The target is a putative transcriptional regulator from Chromatiaceae.

Target sequence: MKPTYRLVRLAEGMGRTGLGRSAFYAAISDGFLPKPVKLGRASAWPEHELDSVVAAMIRGDSPELLRDLVRRLHAERAHCGRDIAMPG

Starting minibinder: MSRRRRRLLAELRRLKADMVESIWRNVQRYAAEGLAPGEIEATVRANINWYFAIMEERLREAEAS

Predicted starting complex, target first:
Amino acid sequence: MKPTYRLVRLAEGMGRTGLGRSAFYAAISDGFLPKPVKLGRASAWPEHELDSVVAAMIRGDSPELLRDLVRRLHAERAHCGRDIAMPG
Amino acid sequence: MSRRRRRLLAELRRLKADMVESIWRNVQRYAAEGLAPGEIEATVRANINWYFAIMEERLREAEAS
Repeated sequence: MKPTYRLVRLAEGMGRTGLGRSAFYAAISDGFLPKPVKLGRASAWPEHELDSVVAAMIRGDSPELLRDLVRRLHAERAHCGRDIAMPG
Repeated sequence: MSRRRRRLLAELRRLKADMVESIWRNVQRYAAEGLAPGEIEATVRANINWYFAIMEERLREAEAS
């Protein structure tokens, strides 16, 4: 299996999360959404990270579970593209 | 009323307006993508829960300051 990584810009990120612009940035500030990665001067978000958070919101995860998920997603960025098995 | 309270109310009104626009846009988009009505309802509920979590955080910040 080969992982596919895709970065999305603000408009698509808003569409995937269902948040308007003001709420999208507020959610990032509150720790409910991951921070963007910078592509030069532009901001983008990993598609799989946004999808993970959306799934958690649909499940009804608590705000603290959302923050935990976002922290994990941020930590995983340091290992992006590395072939590391994650034991249970 | 205080300047802090006016700022909080203005932010909550902005978040409310943003939520209404976002829900309307999302319902139209998800229907066009072929989601069933029940799936659309689940996304609307999640959307509202997100906005409430953000609003609650603003209230907590106001109490702490």

Every structure and binding outcome here is a computer prediction, with nothing measured in the lab.

What does S22F/R58W do to the starting design?

Prediction: The pair is computed to be unfavorable. Binder S22 originally hydrogen bonds to the backbone of target G18, and binder R58 forms a salt bridge with target D30. Bulky aromatics are poor substitutes for those polar groups, though the variant cannot be placed reliably enough to show what goes on.

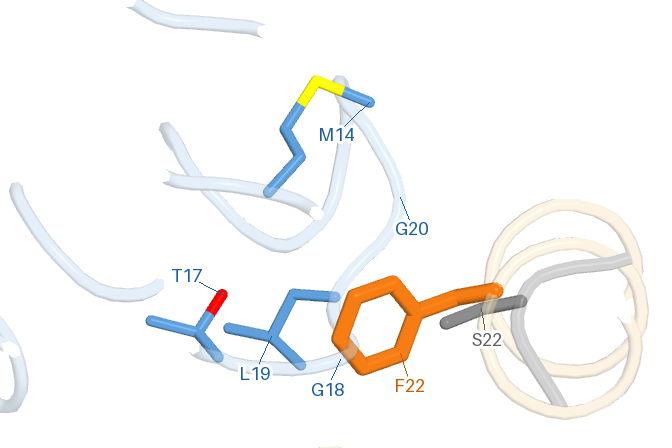
S22F overlaid on the earlier pose, with the old side chain gray, the new one orange, and target residues including G18 and G20 blue. These views use one predicted model apiece and draw its polar contacts as dashes; the text counts only contacts that most of the models share.

How does the starting design respond to R14Y/D18E?

Prediction: This variant is computed to be strongly favorable and becomes the best design so far. Y14 rests against target S22, which arginine only grazed. E18 keeps the backbone hydrogen bonds to target S22 and A23 and adds one to G20, perhaps through its longer reach. Either substitution could supply the gain.

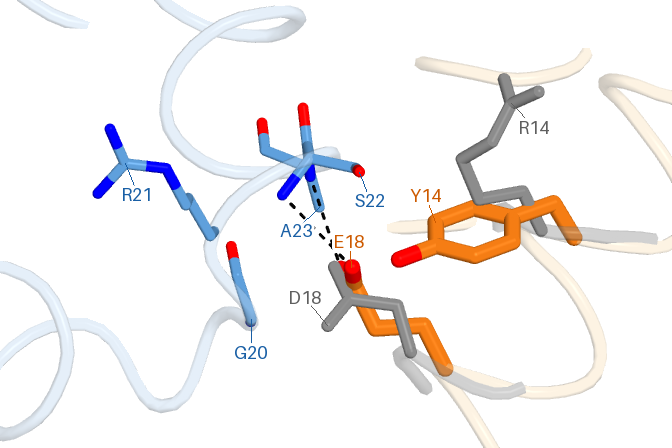
D18E and R14Y beside target G20, R21, S22 and A23.

What happens when Y14A/W50V/A53M is added?

Prediction: The computed effect is strongly favorable, and all three substitutions carry forward. A14 lets go of target S22, and V50 keeps only target L19 and M57 from tryptophan's broader footprint. Meanwhile, M53 extends beyond target F32 to P63 and L66. Redistributing hydrophobic bulk along the second helix may let it sit better.

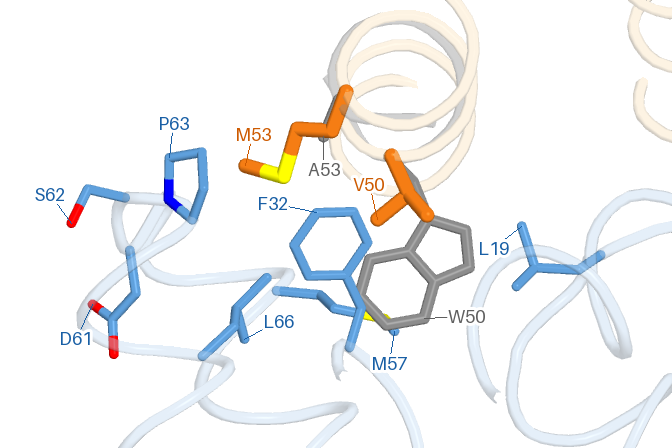
W50V and A53M with target L19, F32, M57, P63 and L66.

Where does S22A/A46D/N47E lead from there?

Prediction: It is computed to be strongly unfavorable. No dependable binding arrangement emerges. Previously, binder A46 lay against target M57 and I58, and binder N47 bonded to the backbone of target T17, so the new acids may face a surface with little to offset their charge.

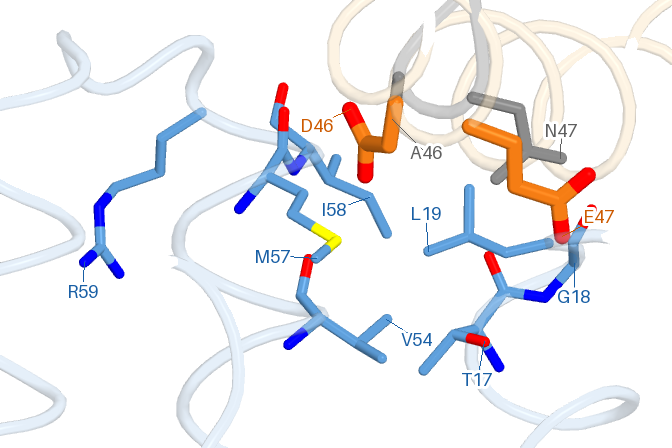
A46D and N47E overlaid on the earlier pose, near target T17, G18, M57 and I58.

How does V50T/Y51H/E61M fare?

Prediction: The trio comes out as strongly unfavorable. T50 retains valine's partners, and M61 removes a negative charge near target D30. H51, however, loses tyrosine's contact with target L19 and its hydrogen bond to the target G20 backbone, a plausible source of the penalty.

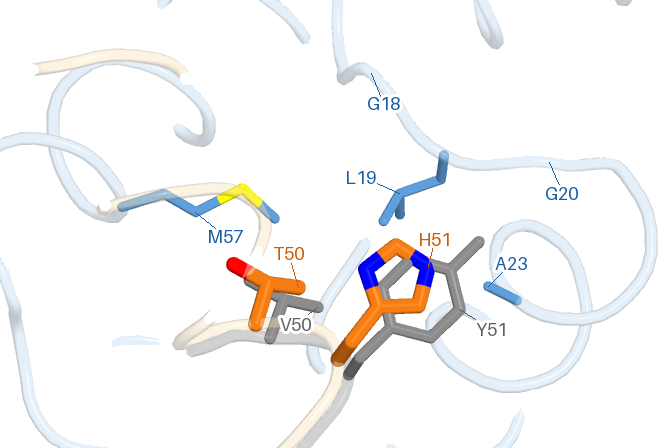
Y51H and V50T near target L19, G20, A23 and M57.

What about E18K/S22E/R29E?

Prediction: Together these are computed to be highly unfavorable. K18 gives up glutamate's hydrogen bonds to target S22 and A23, probably because lysine cannot accept bonds from backbone amides. Binder E22 touches target G20 without serine's hydrogen bond, and E29 disengages from target G15.

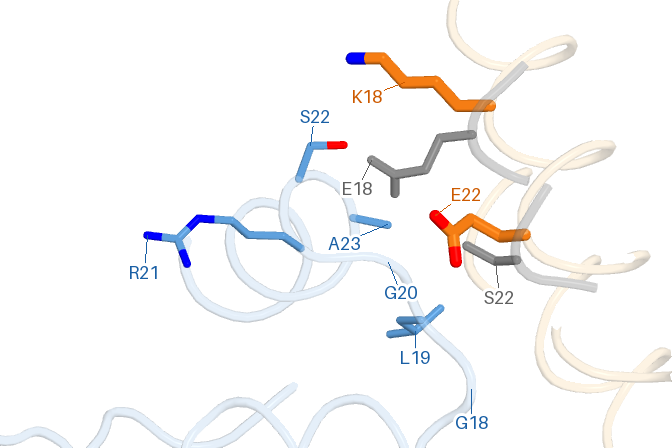
E18K and S22E alongside target G20, S22 and A23.

What is the effect of S22E/Y51Q?

Prediction: Strongly unfavorable, by the calculation. Binder E22 trades a backbone hydrogen bond for contact with target L19 and G20, while Q51 only skims target L19 and A23. Glutamine seems unable to replace both the packing of tyrosine's ring and its hydrogen bond, although the added acid may also cost something.

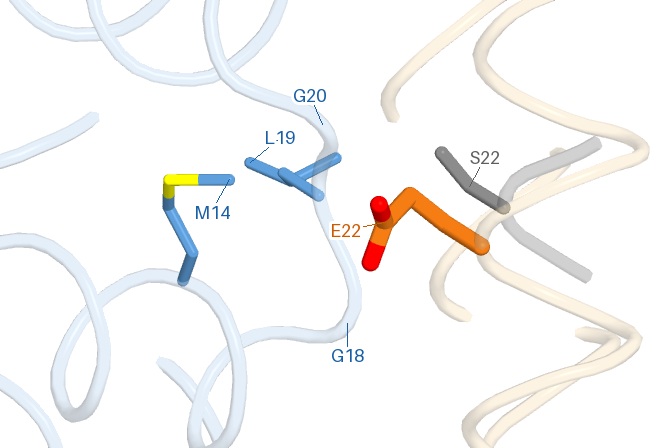
S22E near target M14, G18, L19 and G20.

How does E18D/M53L compare with the best design so far?

Prediction: It is computed to be unfavorable. D18 still bonds to the target backbone but lacks glutamate's additional hydrogen bond to target S22. L53 reaches target F32 and P63 but misses L66. Shorter reach at either position could explain the decline.

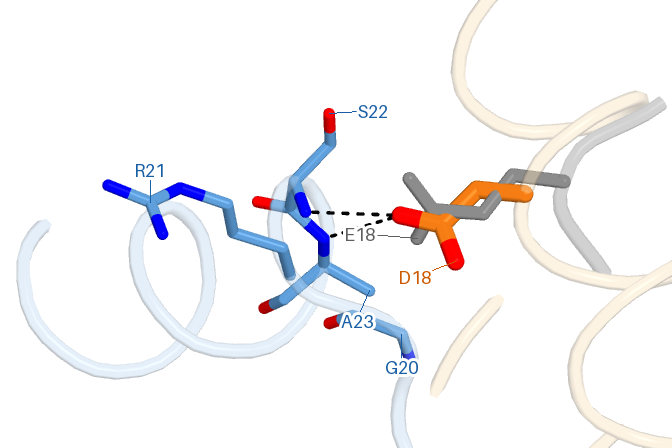
E18D with target G20, R21, S22 and A23.

What comes of R29E/Y30H/M53S?

Prediction: The set is computed to be roughly neutral and is not kept. The binder loses its hydrogen bond to target G15, a glancing touch on target G18, and packing against target P63 and L66. Those contacts may be dispensable, or new ones, such as binder I54 against target F32, may compensate.

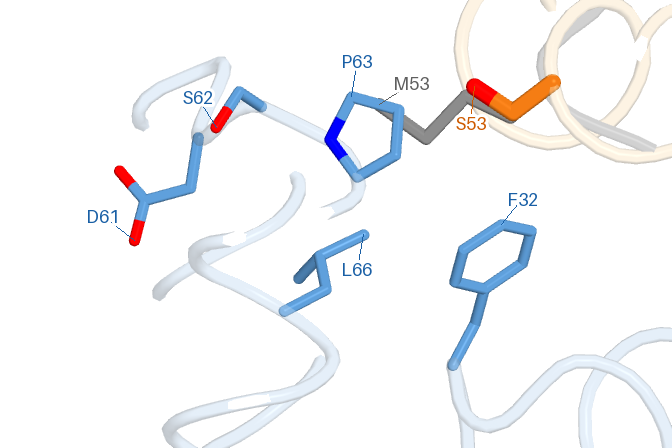
M53S beside target F32, P63 and L66.

And R29M/M53K?

Prediction: Here the computed result is strongly unfavorable. M29 hardly reaches target G15, while K53 keeps methionine's partners and adds a hydrogen bond to the backbone of target D61. Contacts alone explain little, since losing R29 was tolerated before. Placing lysine's charge against a hydrophobic patch may be the cost.

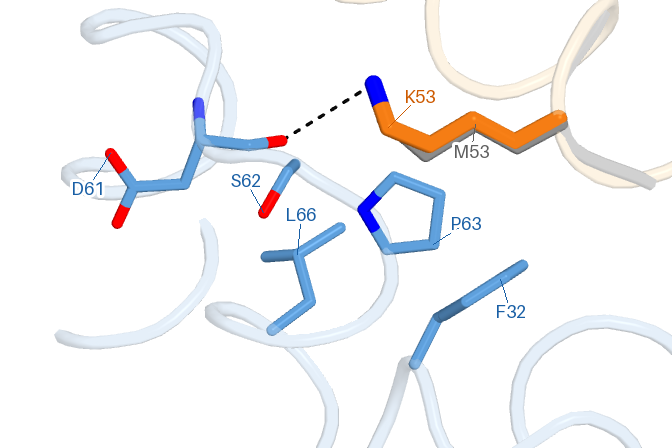
M53K among target F32, D61, S62, P63 and L66.

What does R29W/I54L/R58M bring?

Prediction: This combination is computed to be very unfavorable. W29 touches target G15 without hydrogen bonding, L54 adds contact with target F32, and M58 abandons the salt bridge to target D30. That lost charge pair is a reasonable suspect, though it is not tested alone.

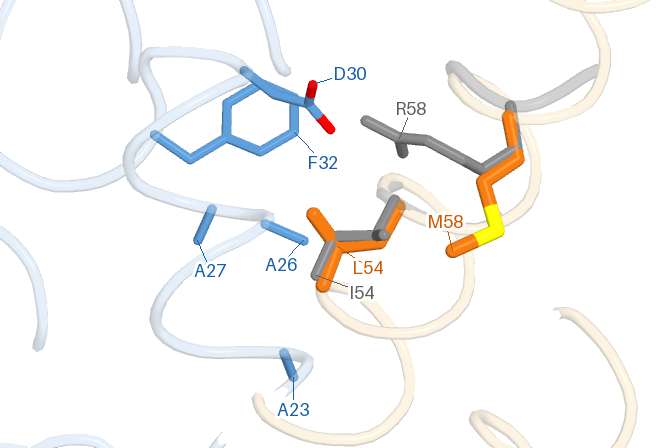
I54L and R58M facing target A23, A26, A27, D30 and F32.

How does the design take A42R/E57T?

Prediction: Computed binding is essentially unchanged, so the best design so far stands. Binder position 42 had only a faint contact with target I58 to lose. T57 removes both a salt bridge to target R67 and a like-charge approach to target D30, effects that may cancel.

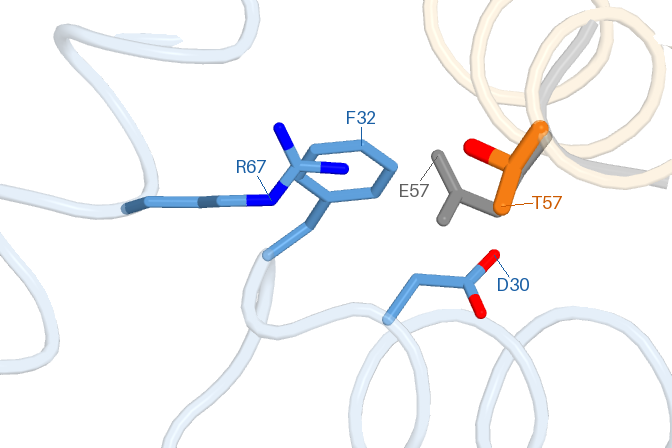
E57T near target D30, F32 and R67.

What follows from M53L/R58H/R60Q?

Prediction: A strongly unfavorable change is computed. L53 falls short of target L66, and H58 exchanges the salt bridge with target D30 for a light brush against target A26. Binder position 60 has no lasting contact either way. Suspicion again falls on losing R58.

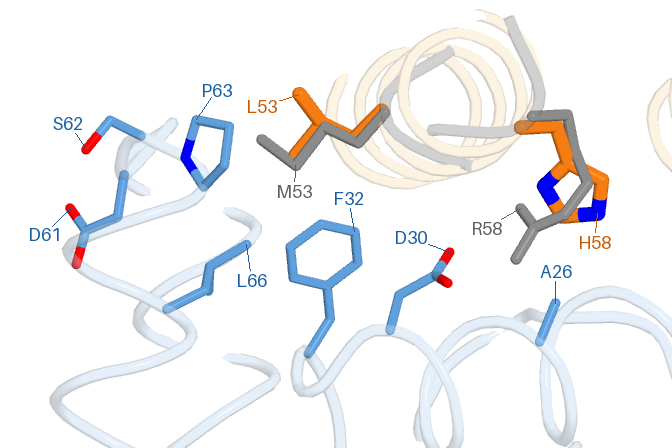
M53L and R58H with target A26, D30, F32, P63 and L66.

How does R29Q/A46M/Y51S turn out?

Prediction: It is computed to be highly unfavorable. Q29 leaves target G15, and M46 touches target T17 in place of I58. Little S51 makes none of tyrosine's contacts with target L19, G20 and A23, consistent with a need for the large ring there.

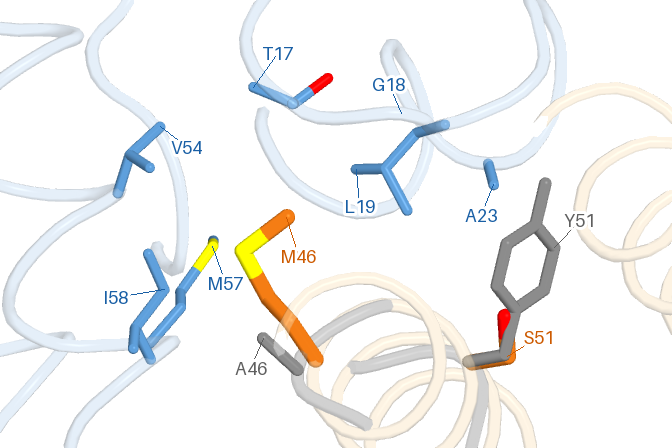
A46M and Y51S near target T17, L19, A23, M57 and I58.

What if the substitutions are M53D/I54L?

Prediction: The calculation finds them unfavorable. D53 loses target L66 and sets a charge against target F32 and P63, while L54 adds contact with that same phenylalanine. As with lysine, charge may suit this nonpolar patch poorly.

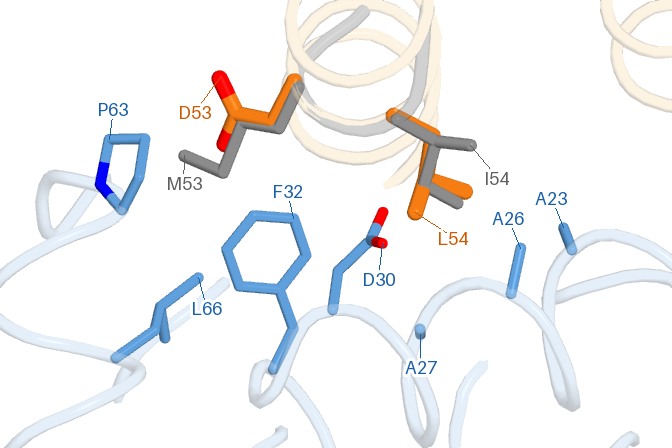
I54L and M53D beside target A27, F32, P63 and L66.

Where does S22A/N47I leave the design?

Prediction: The pair is computed to be favorable, giving a new best design so far. Binder A22 drops the backbone hydrogen bond to target G20, and I47 drops the one to target T17 while staying against G18. The contacts do not explain the gain, though nonpolar side chains may be cheaper to bury here.

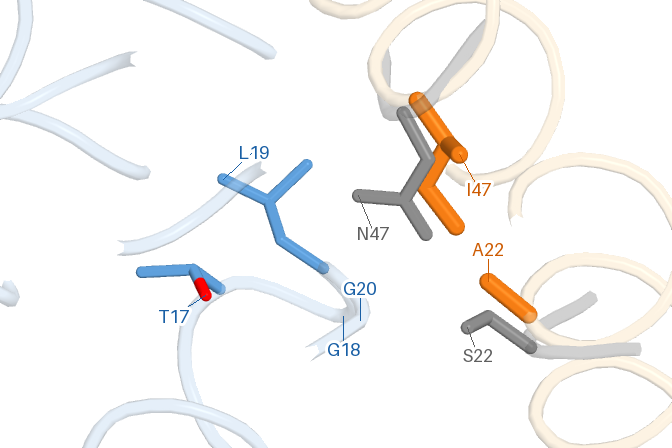
N47I and S22A along target T17, G18, L19 and G20.

On that background, what does I54L/E57R do?

Prediction: Its computed effect is strongly unfavorable. R57 gains a salt bridge to target D30 but now brings a like charge near target R67, formerly a partner. L54 spreads onto target D30 and F32, and binder E18 loses a hydrogen bond to target S22. Repulsion or a small shift in fit could be responsible.

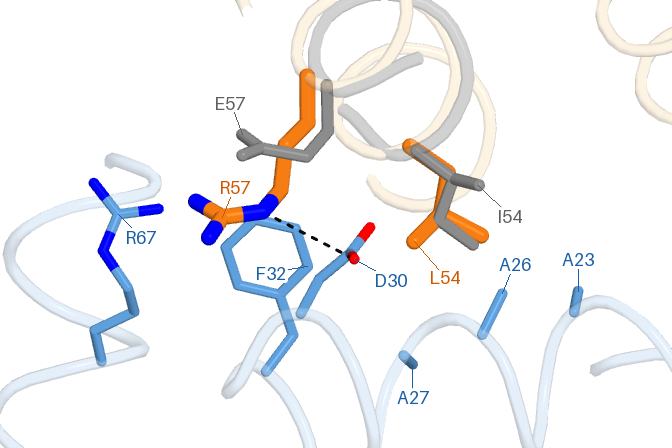
I54L and E57R with target A27, D30, F32 and R67.

How about T43L/I54L?

Prediction: This variant is computed to be about neutral and is not carried forward. L43 settles against target I58, which threonine scarcely reached, and L54 adds target F32. More hydrophobic contact does not automatically improve predicted binding.

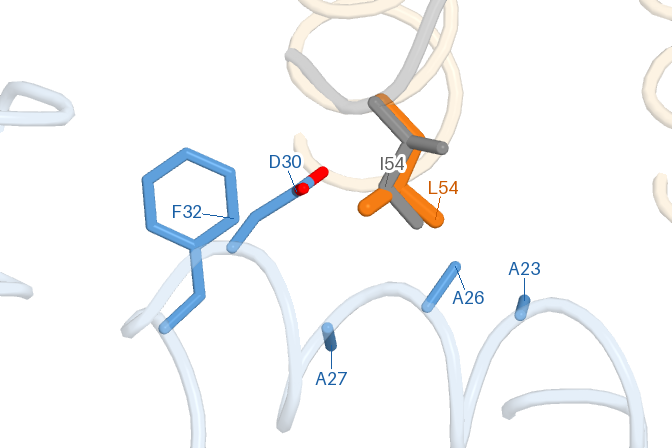
I54L among target A23, A26, A27, D30 and F32.

What results from W24A/I54L?

Prediction: The two are computed to be unfavorable. L54 again adds target F32, and neither residue at binder position 24 holds onto the target. Yet E18 loses a hydrogen bond to target S22 and I47 leaves target G18, so tryptophan may support the interface indirectly.

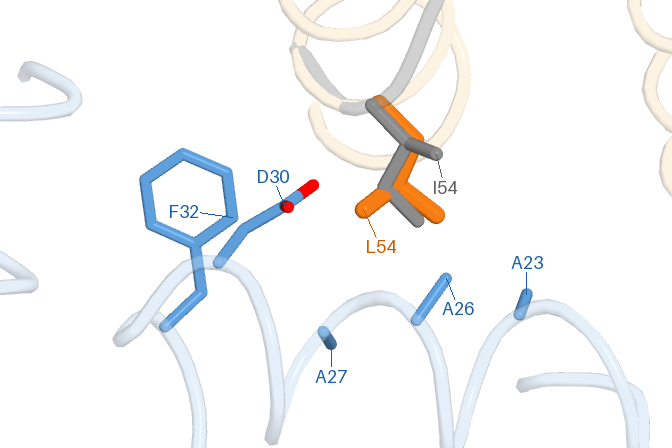
I54L shown with target A23, A26, A27, D30 and F32.

The best design overall carries R14A/D18E/S22A/N47I/W50V/A53M relative to the start. It is predicted to bind far better, with a confidently modelled interface.

Final sequence: MSRRRRRLLAELRALKAEMVEAIWRNVQRYAAEGLAPGEIEATVRAIINVYFMIMEERLREAEAS

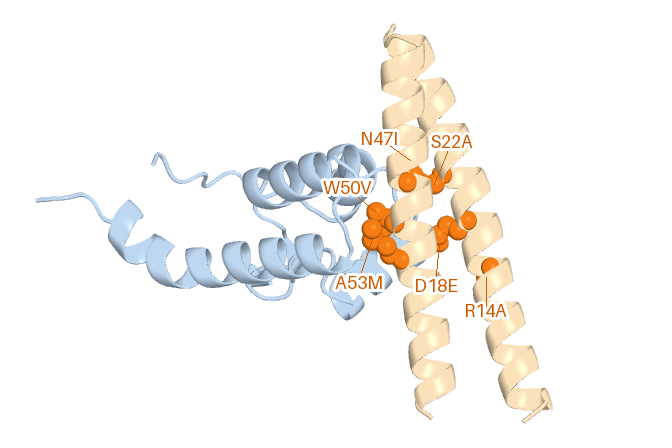
The final complex, with the target pale blue, the binder pale orange, and side chains that differ from the start as orange spheres.

So what does this target want? The predictions favor a binder that hydrogen bonds to the backbone around target G18 to A23, using glutamate at binder position 18, tyrosine at 51 and the never-varied N26. They also favor keeping binder R58 paired with target D30. Around these, nonpolar side chains do well: A46 and V50 against target M57, I47 against target G18, I54 against target A23, A26 and A27, and M53 against target F32, P63 and L66. Binder R29 and M53 appear replaceable in at least one combination.

The predictions discourage lysine at binder position 18, acids at 22, 46 and 47, smaller polar residues at 51, either charge at 53, and arginine at 57. Because every variant combines substitutions, these preferences for individual positions remain inferences.